# Designing a minibinder against a DUF4926 domain-containing protein

A phenylalanine on a strand of the target offers its aromatic ring as a gathering point for the binder's side chains. The target is a DUF4926 domain-containing protein from Cyanophyceae, and the binder is a helical miniprotein of 86 residues.

Target sequence: MKPEVFDVVELLEDMPARNLKLGMQGTILEDYGTAYEVEFADDHGATIEMLALKPDQFVVVWRSVTQSWLPVSDQVAAIVEQLPDDRRKQVFEYARSLWSQNKLEKALQ

Starting binder: DFISKLSPEQKSLARKLMKAIDESRAEEAKSAFEALAAQGDFSFEKFFSSLSKPQLARLFRIFRKNDINIEQVVSKEALQEIIRRQ

Computed backbone of the complex, before any changes:
Amino acid sequence: MKPEVFDVVELLEDMPARNLKLGMQGTILEDYGTAYEVEFADDHGATIEMLALKPDQFVVVWRSVTQSWLPVSDQVAAIVEQLPDDRRKQVFEYARSLWSQNKLEKALQ
Amino acid sequence: DFISKLSPEQKSLARKLMKAIDESRAEEAKSAFEALAAQGDFSFEKFFSSLSKPQLARLFRIFRKNDINIEQVVSKEALQEIIRRQ
């Protein structure tokens, strides 16, 4: 899925020189092809920072074309598609562990 | 221009909505939006088309926070064209 202007993205790395932290959300304002201009704003709409980000620095969390949040499963898939195979296997193993724990918890209700 | 052709009440509400968008005041924006929507003859397509990119981004943020379905006042096709022209 290609990010588009007005999509909301979540930062996947810390950028302390720009006063940005992993998990901060910003809005795409320009599509430069291989990079995107993203504005990070505070709760009052004031710009904290505006910079070009590459697609491997963020995950799309809200789509302007649908006006809706991406399901968390789609966000995880987007991150996993950028990982090498050994990291993908680690994600699968963790997901399997959570599945087993959730099944046990339901059985103990 | 678009605003100059509005009734006095619609001008006042449109200015309130614009100010609330510029200042990211979600509750005030929702109130002005709902009052304009109740009029039935206010063109949200033209209003949204008049917004700059930063203003449109703030509008979408406000609508997300308030769970406002923008398709209640503009068609999906019109919204996609507004976005494309930015």

That phenylalanine is target Phe6. At the start it touches binder Lys53, Leu56, Ala57 and Phe60 on helix 4, Ile83 on helix 5, and the terminal Gln86.

All structures here are predicted, and each mutation's effect is deduced from the modelled interface rather than measured. Every trial mutates the best design so far, called the incumbent, and is compared with it.

## Trial 1: Ser24→Leu

Is the Ser24→Leu variant predicted to be the better binder here?

Result: Yes, it is predicted to be better. Ser24, in a binder loop, rests against target His44, whereas leucine spans Asp43, His44 and Gly45 of that target loop. Elsewhere, binder Arg58 gains a salt bridge to target Glu39 and a hydrogen bond to the Gly45 backbone, and binder Arg61 bonds to the backbone of target Ala41. The larger nonpolar side chain may help seat the loop against the binder. Leu24 is carried forward.

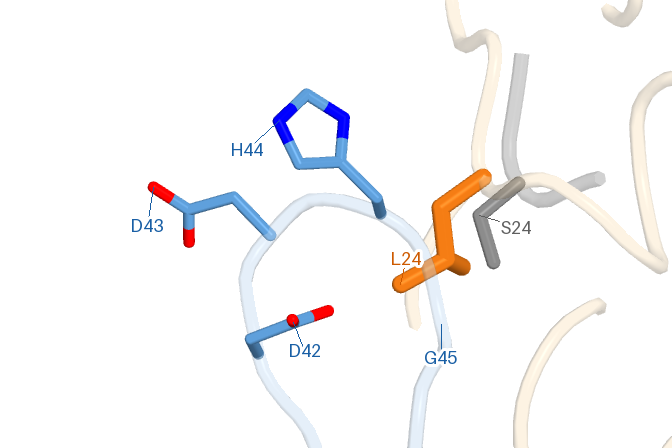
Ser24→Leu, with the old side chain in gray, the new one in orange, and target Asp42, Asp43, His44 and Gly45 in blue. In every panel, a dashed line is a polar contact in that particular model; a bond that most other predictions lack is treated as absent in the text.

## Trial 2: Ala57→Ser

After the Ala57→Ser mutation, does predicted binding go down?

Result: Yes, it goes down. Either side chain on helix 4 touches target Phe6, but with serine, binder Arg58 loses target Glu39 and binder Arg61 loses target Ala41. In this arrangement, a hydroxyl beside the ring may disturb how the helix sits.

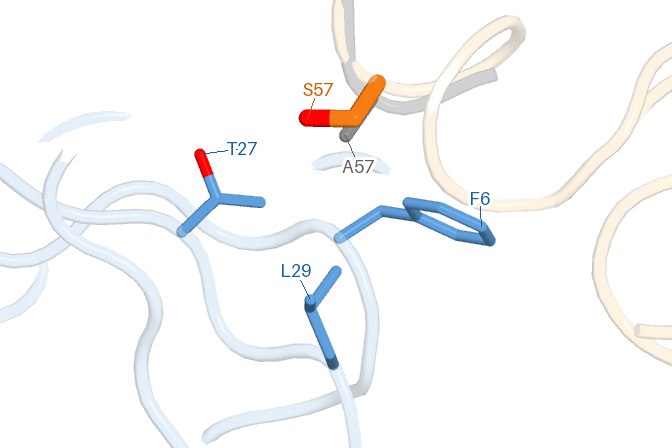
Ala57→Ser with target Phe6, Thr27 and Leu29.

## Trial 3: Gln80→Arg

What happens to predicted affinity when Gln80→Arg is introduced into the binder?

Result: Predicted affinity falls. In the incumbent, Gln80 on helix 5 hydrogen-bonds to the backbone of target Val65. Arginine finds no lasting partner, and the bond from binder Arg61 to target Ala41 also disappears. These lost backbone bonds plausibly account for the drop.

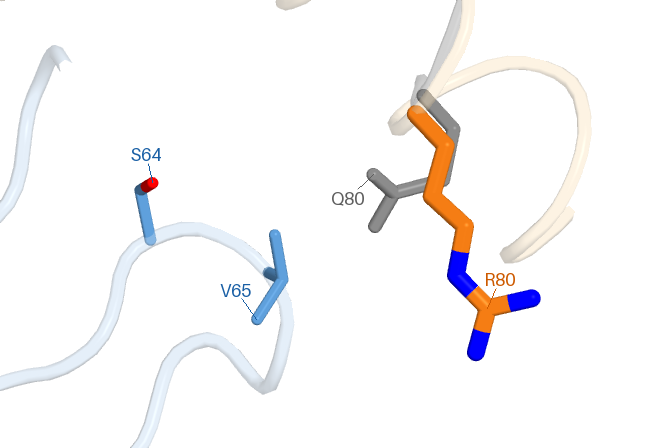
Gln80→Arg with target Ser64 and Val65.

## Trial 4: Arg58→Leu

Is the Arg58→Leu variant predicted to bind better than the incumbent?

Result: No, it is predicted to be far worse. From helix 4, Arg58 pairs with target Glu39 and hydrogen-bonds to the Gly45 backbone. Leucine can do neither and only grazes Gly45. Binder Leu24 also loses target Asp43 and Gly45, and binder Arg61 loses target Ala41, suggesting that the contacts in this patch support one another.

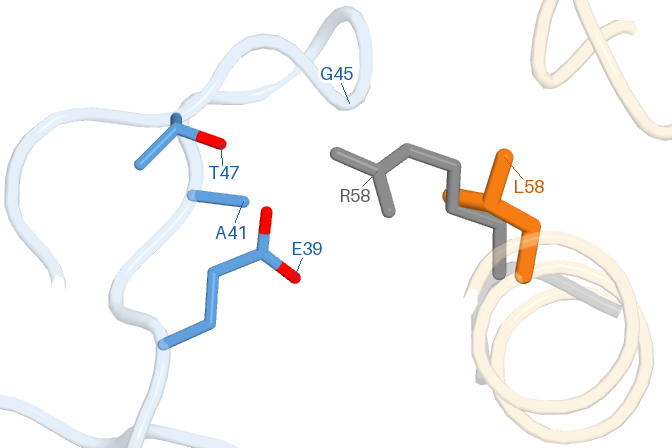
Arg58→Leu with target Glu39, Ala41, Gly45 and Thr47.

## Trial 5: Phe60→Val

Does predicted binding go down after the Phe60→Val mutation?

Result: Yes, it drops sharply. Phe60 on helix 4 nestles against target Phe6, Trp62 and Gln67. With valine, the binder cannot be placed reliably on the target. A short, branched side chain probably fails to fill the ring's space.

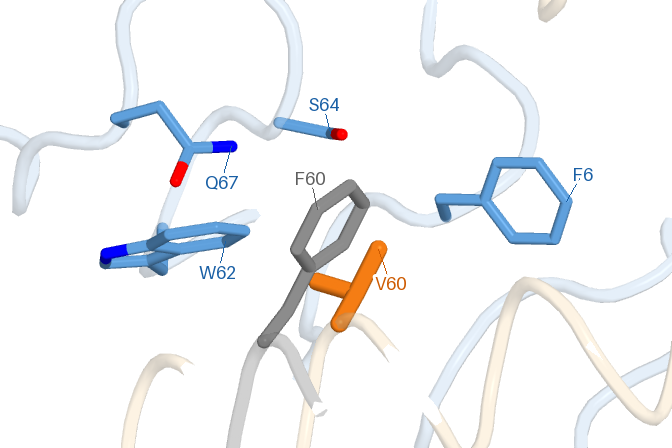
Phe60→Val with target Phe6, Trp62, Ser64 and Gln67.

## Trial 6: Phe60→Leu

What happens to predicted affinity with Phe60→Leu?

Result: Predicted affinity falls steeply. Leucine is closer in size to phenylalanine, yet again no dependable binding arrangement emerges. Hydrophobicity alone seems insufficient beside target Phe6 and Trp62, which may need a broad, flat ring as their partner.

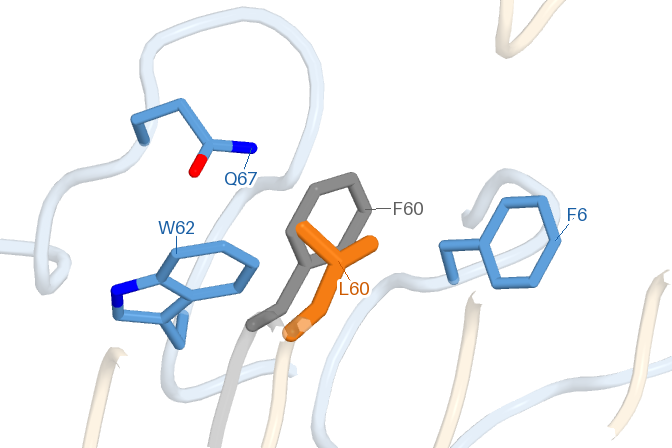
Phe60→Leu with target Phe6, Trp62 and Gln67.

## Trial 7: Ala57→Phe

Is the Ala57→Phe variant predicted to be the better binder?

Result: No, it is predicted to be much worse. Alanine sits against target Phe6, while the new ring lies against target Leu29 and Glu39, and the binder shifts. New contacts link binder Lys53, Pro54 and Arg58 to target Glu39, Gly45 and His44 respectively, but binder Leu24 loses its hold on the target loop. The original fit apparently has no room for a ring here.

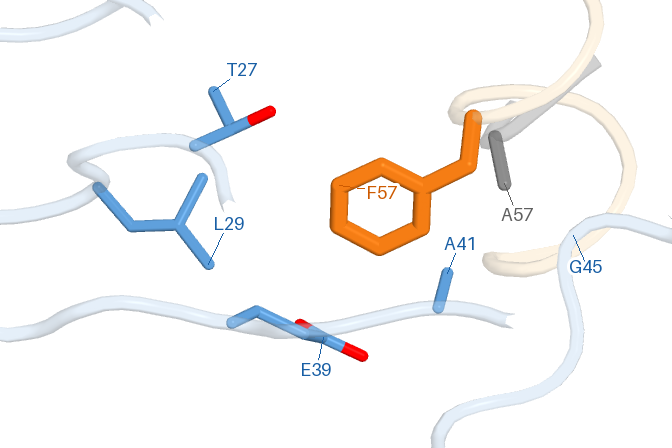
Ala57→Phe, with the old binder overlaid on the new pose, beside target Thr27, Leu29, Glu39, Ala41 and Gly45.

## Trial 8: Gln80→Tyr

After the Gln80→Tyr mutation, does predicted binding weaken?

Result: Yes, it weakens. Like arginine before it, tyrosine gives up the hydrogen bond to the backbone of target Val65 and makes no stable contact in return. In this incumbent, the glutamine amide seems better placed to reach that backbone.

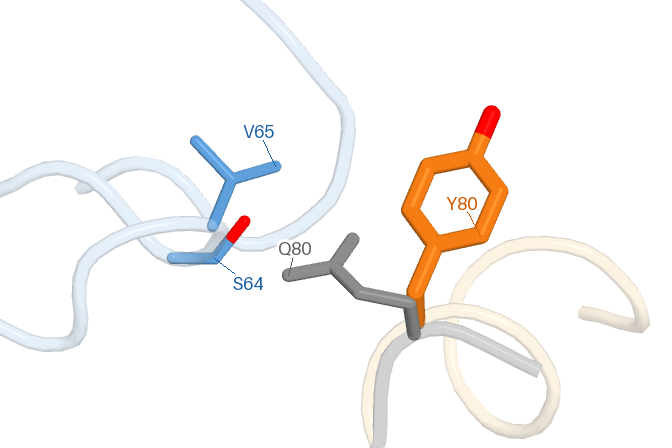
Gln80→Tyr with target Ser64 and Val65.

## Trial 9: Lys76→Leu

What happens to predicted affinity when the binder carries Lys76→Leu?

Result: Predicted affinity falls. Lys76 on helix 5 only brushes target Val65, whereas leucine settles against target Thr66. The contacts do not explain the loss.

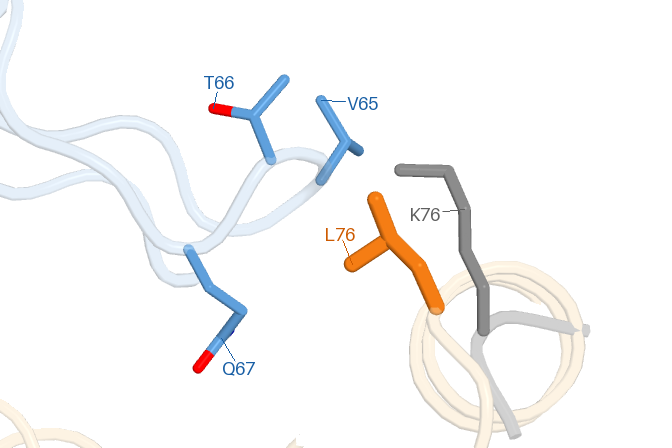
Lys76→Leu with target Val65, Thr66 and Gln67.

## Trial 10: Arg58→Phe

Is the Arg58→Phe variant predicted to improve on the incumbent?

Result: No, it is predicted to be worse. The ring lies against target Gly45 but cannot supply arginine's hydrogen bond there or its salt bridge to target Glu39. Binder Leu24 trades target Asp43 and His44 for Ala46, binder Arg61 moves its backbone bond from target Ala41 to Asp43, and binder Ile83 picks up target Val65. These replacements may be why phenylalanine costs less than leucine does.

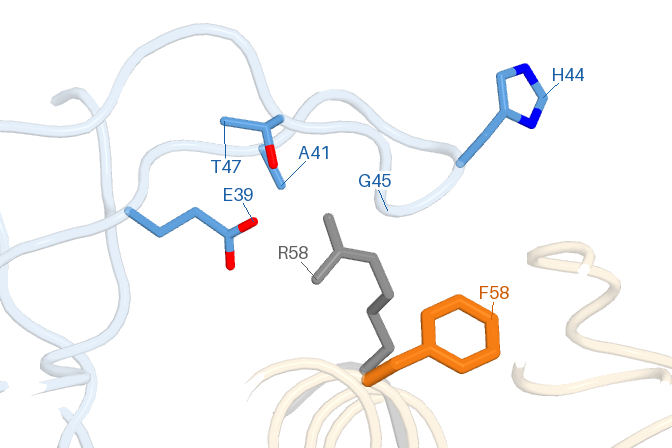
Arg58→Phe with target Glu39, Ala41, His44, Gly45 and Thr47.

## Trial 11: Phe60→Pro

Does predicted binding go down after the Phe60→Pro mutation?

Result: Yes, by a large margin. The ring that meets target Phe6, Trp62 and Gln67 is gone, and the binder's placement becomes uncertain. Proline may also distort helix 4, but the valine and leucine variants suggest that losing the ring is enough.

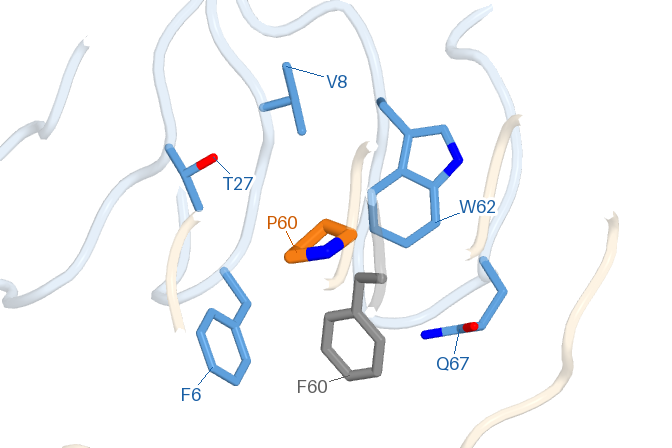
Phe60→Pro with target Phe6, Val8, Thr27, Trp62 and Gln67.

## Trial 12: Leu79→Ile

What happens to predicted affinity when Leu79→Ile is introduced?

Result: Predicted affinity falls. Both isomers reach from helix 5 to target Gln67, so the contacts leave the difference unexplained. Isoleucine branches closer to the backbone and may suit the helix less well.

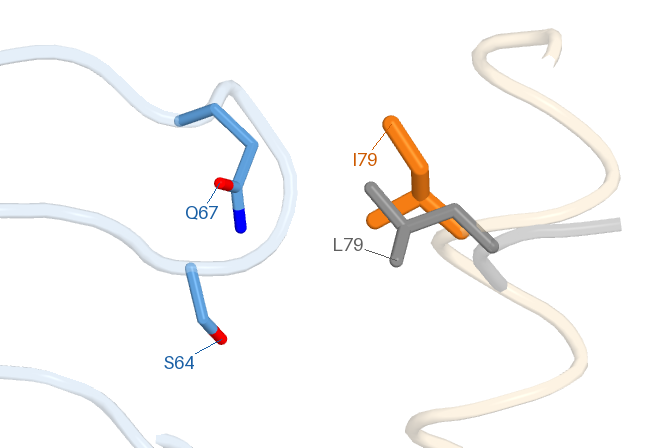
Leu79→Ile with target Ser64 and Gln67.

## Trial 13: Lys53→Ile

Is the Lys53→Ile variant predicted to be the better binder here?

Result: No, it is predicted to be far worse. Lys53 on helix 4 lies against target Phe6, hydrogen-bonds to the backbone of target Leu29 and forms a salt bridge with target Glu30. Isoleucine yields no trustworthy model of the complex, probably because it lacks lysine's reach and charged tip.

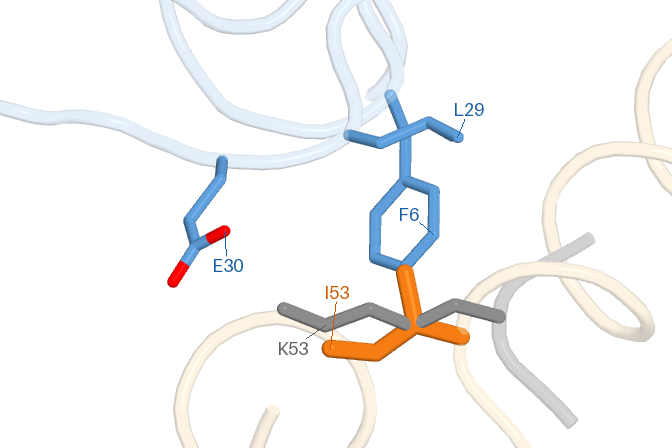
Lys53→Ile with target Phe6, Leu29 and Glu30.

## Trial 14: Gln86→Asp

After the Gln86→Asp mutation, does predicted binding go down?

Result: No, it goes up instead. Gln86, at the binder's tail, touches target Phe6, while aspartate has no persistent contact with the target. However, binder Arg84 gains a salt bridge to target Glu4. The benefit may therefore be indirect, with the released tail letting that pair form. Asp86 joins Leu24 in the new incumbent.

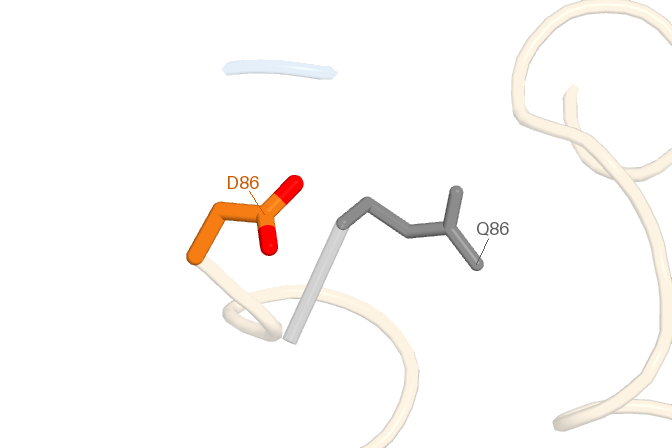
Gln86→Asp, with the old binder overlaid on the new pose and no target residue near enough to draw.

## Trial 15: Ala57→Ser

What happens to predicted affinity when Ala57→Ser is introduced into this incumbent?

Result: Predicted affinity holds steady. Ala57 now rests against target Thr27 rather than Phe6, and serine keeps that contact while adding a hydrogen bond to it. A partner for the hydroxyl may offset the cost seen in trial 2. With no clear gain, Ala57 stays.

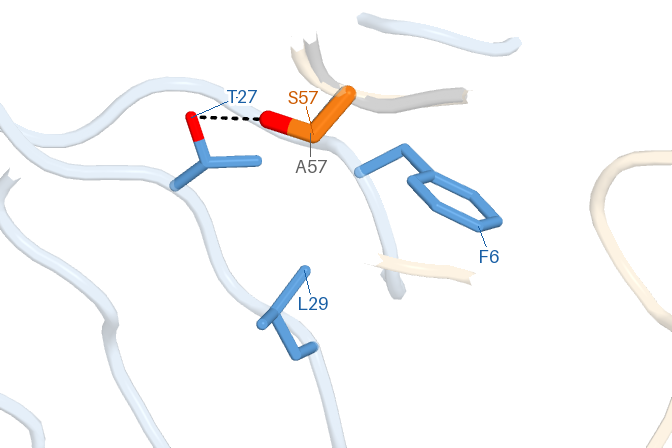
Ala57→Ser with target Phe6, Thr27 and Leu29.

## Trial 16: Ile70→Leu

Is the Ile70→Leu variant predicted to bind better?

Result: No, it is predicted to be worse. Ile70, in a binder loop, presses against target Gln67, which leucine only skims. The two side chains are the same size, so the loss probably reflects shape.

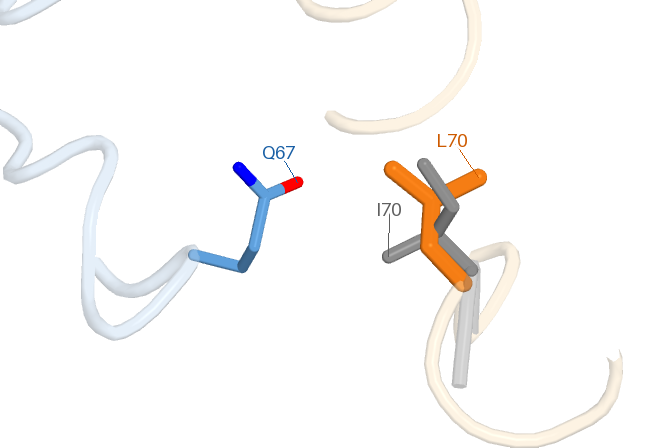
Ile70→Leu with target Gln67.

## Trial 17: Gln80→Arg

Does predicted binding go down when this incumbent receives Gln80→Arg?

Result: No, it stays about level. Gln80 no longer bonds to target Val65, so arginine, which also lacks a stable partner, apparently has less to disrupt than in trial 3. Binder Ile83 gains contact with Val65 without evident benefit, and Gln80 stays.

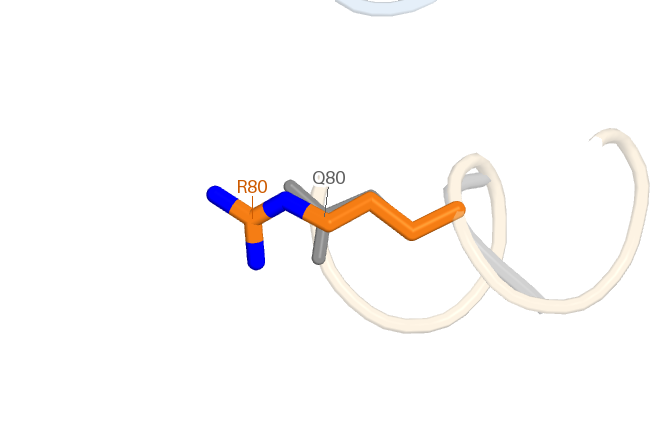
Gln80→Arg, with no target residue near enough to draw.

## What the target wants from a binder

The best design carries Ser24→Leu + Gln86→Asp and is predicted to bind far better than the start.

Final binder: DFISKLSPEQKSLARKLMKAIDELRAEEAKSAFEALAAQGDFSFEKFFSSLSKPQLARLFRIFRKNDINIEQVVSKEALQEIIRRD

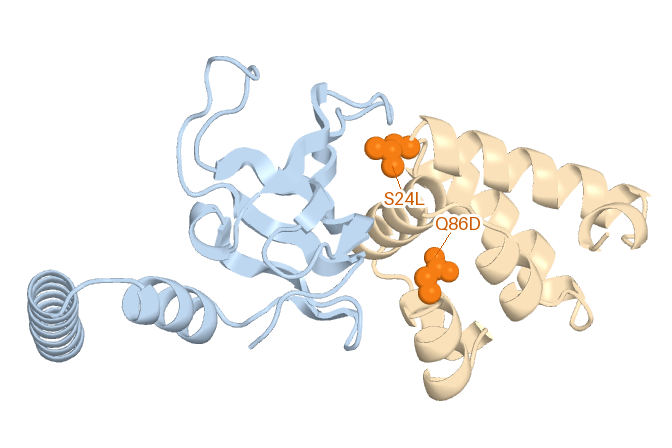
The final complex, with the target in pale blue, the binder in pale orange, and the side chains from Ser24→Leu + Gln86→Asp as orange spheres.

The predictions favor an interface built on binder helix 4. It needs the ring of Phe60 against target Phe6, Trp62 and Gln67, along with long, positive side chains: Lys53 for target Glu30 and Arg58 for target Glu39, each also bonding to the target's backbone. Position 57 should stay small. Binder Leu56, Arg61, Arg64 and Ile83 also line the interface, but no trial tests replacements for them.

Around this core, the predictions favor leucine at binder position 24, against the target loop from Asp43 to Gly45, and the particular shapes of binder Ile70 and Leu79 beside target Gln67. They also favor keeping Lys76 and ending the binder with aspartate, perhaps because this lets Arg84 reach target Glu4.

They argue against removing the ring at 60, adding one at 57, or making 53 or 58 nonpolar. Serine at 57 and arginine at 80 are costly in one incumbent and neutral in another, so such mutations are best judged against the contacts of the design at hand.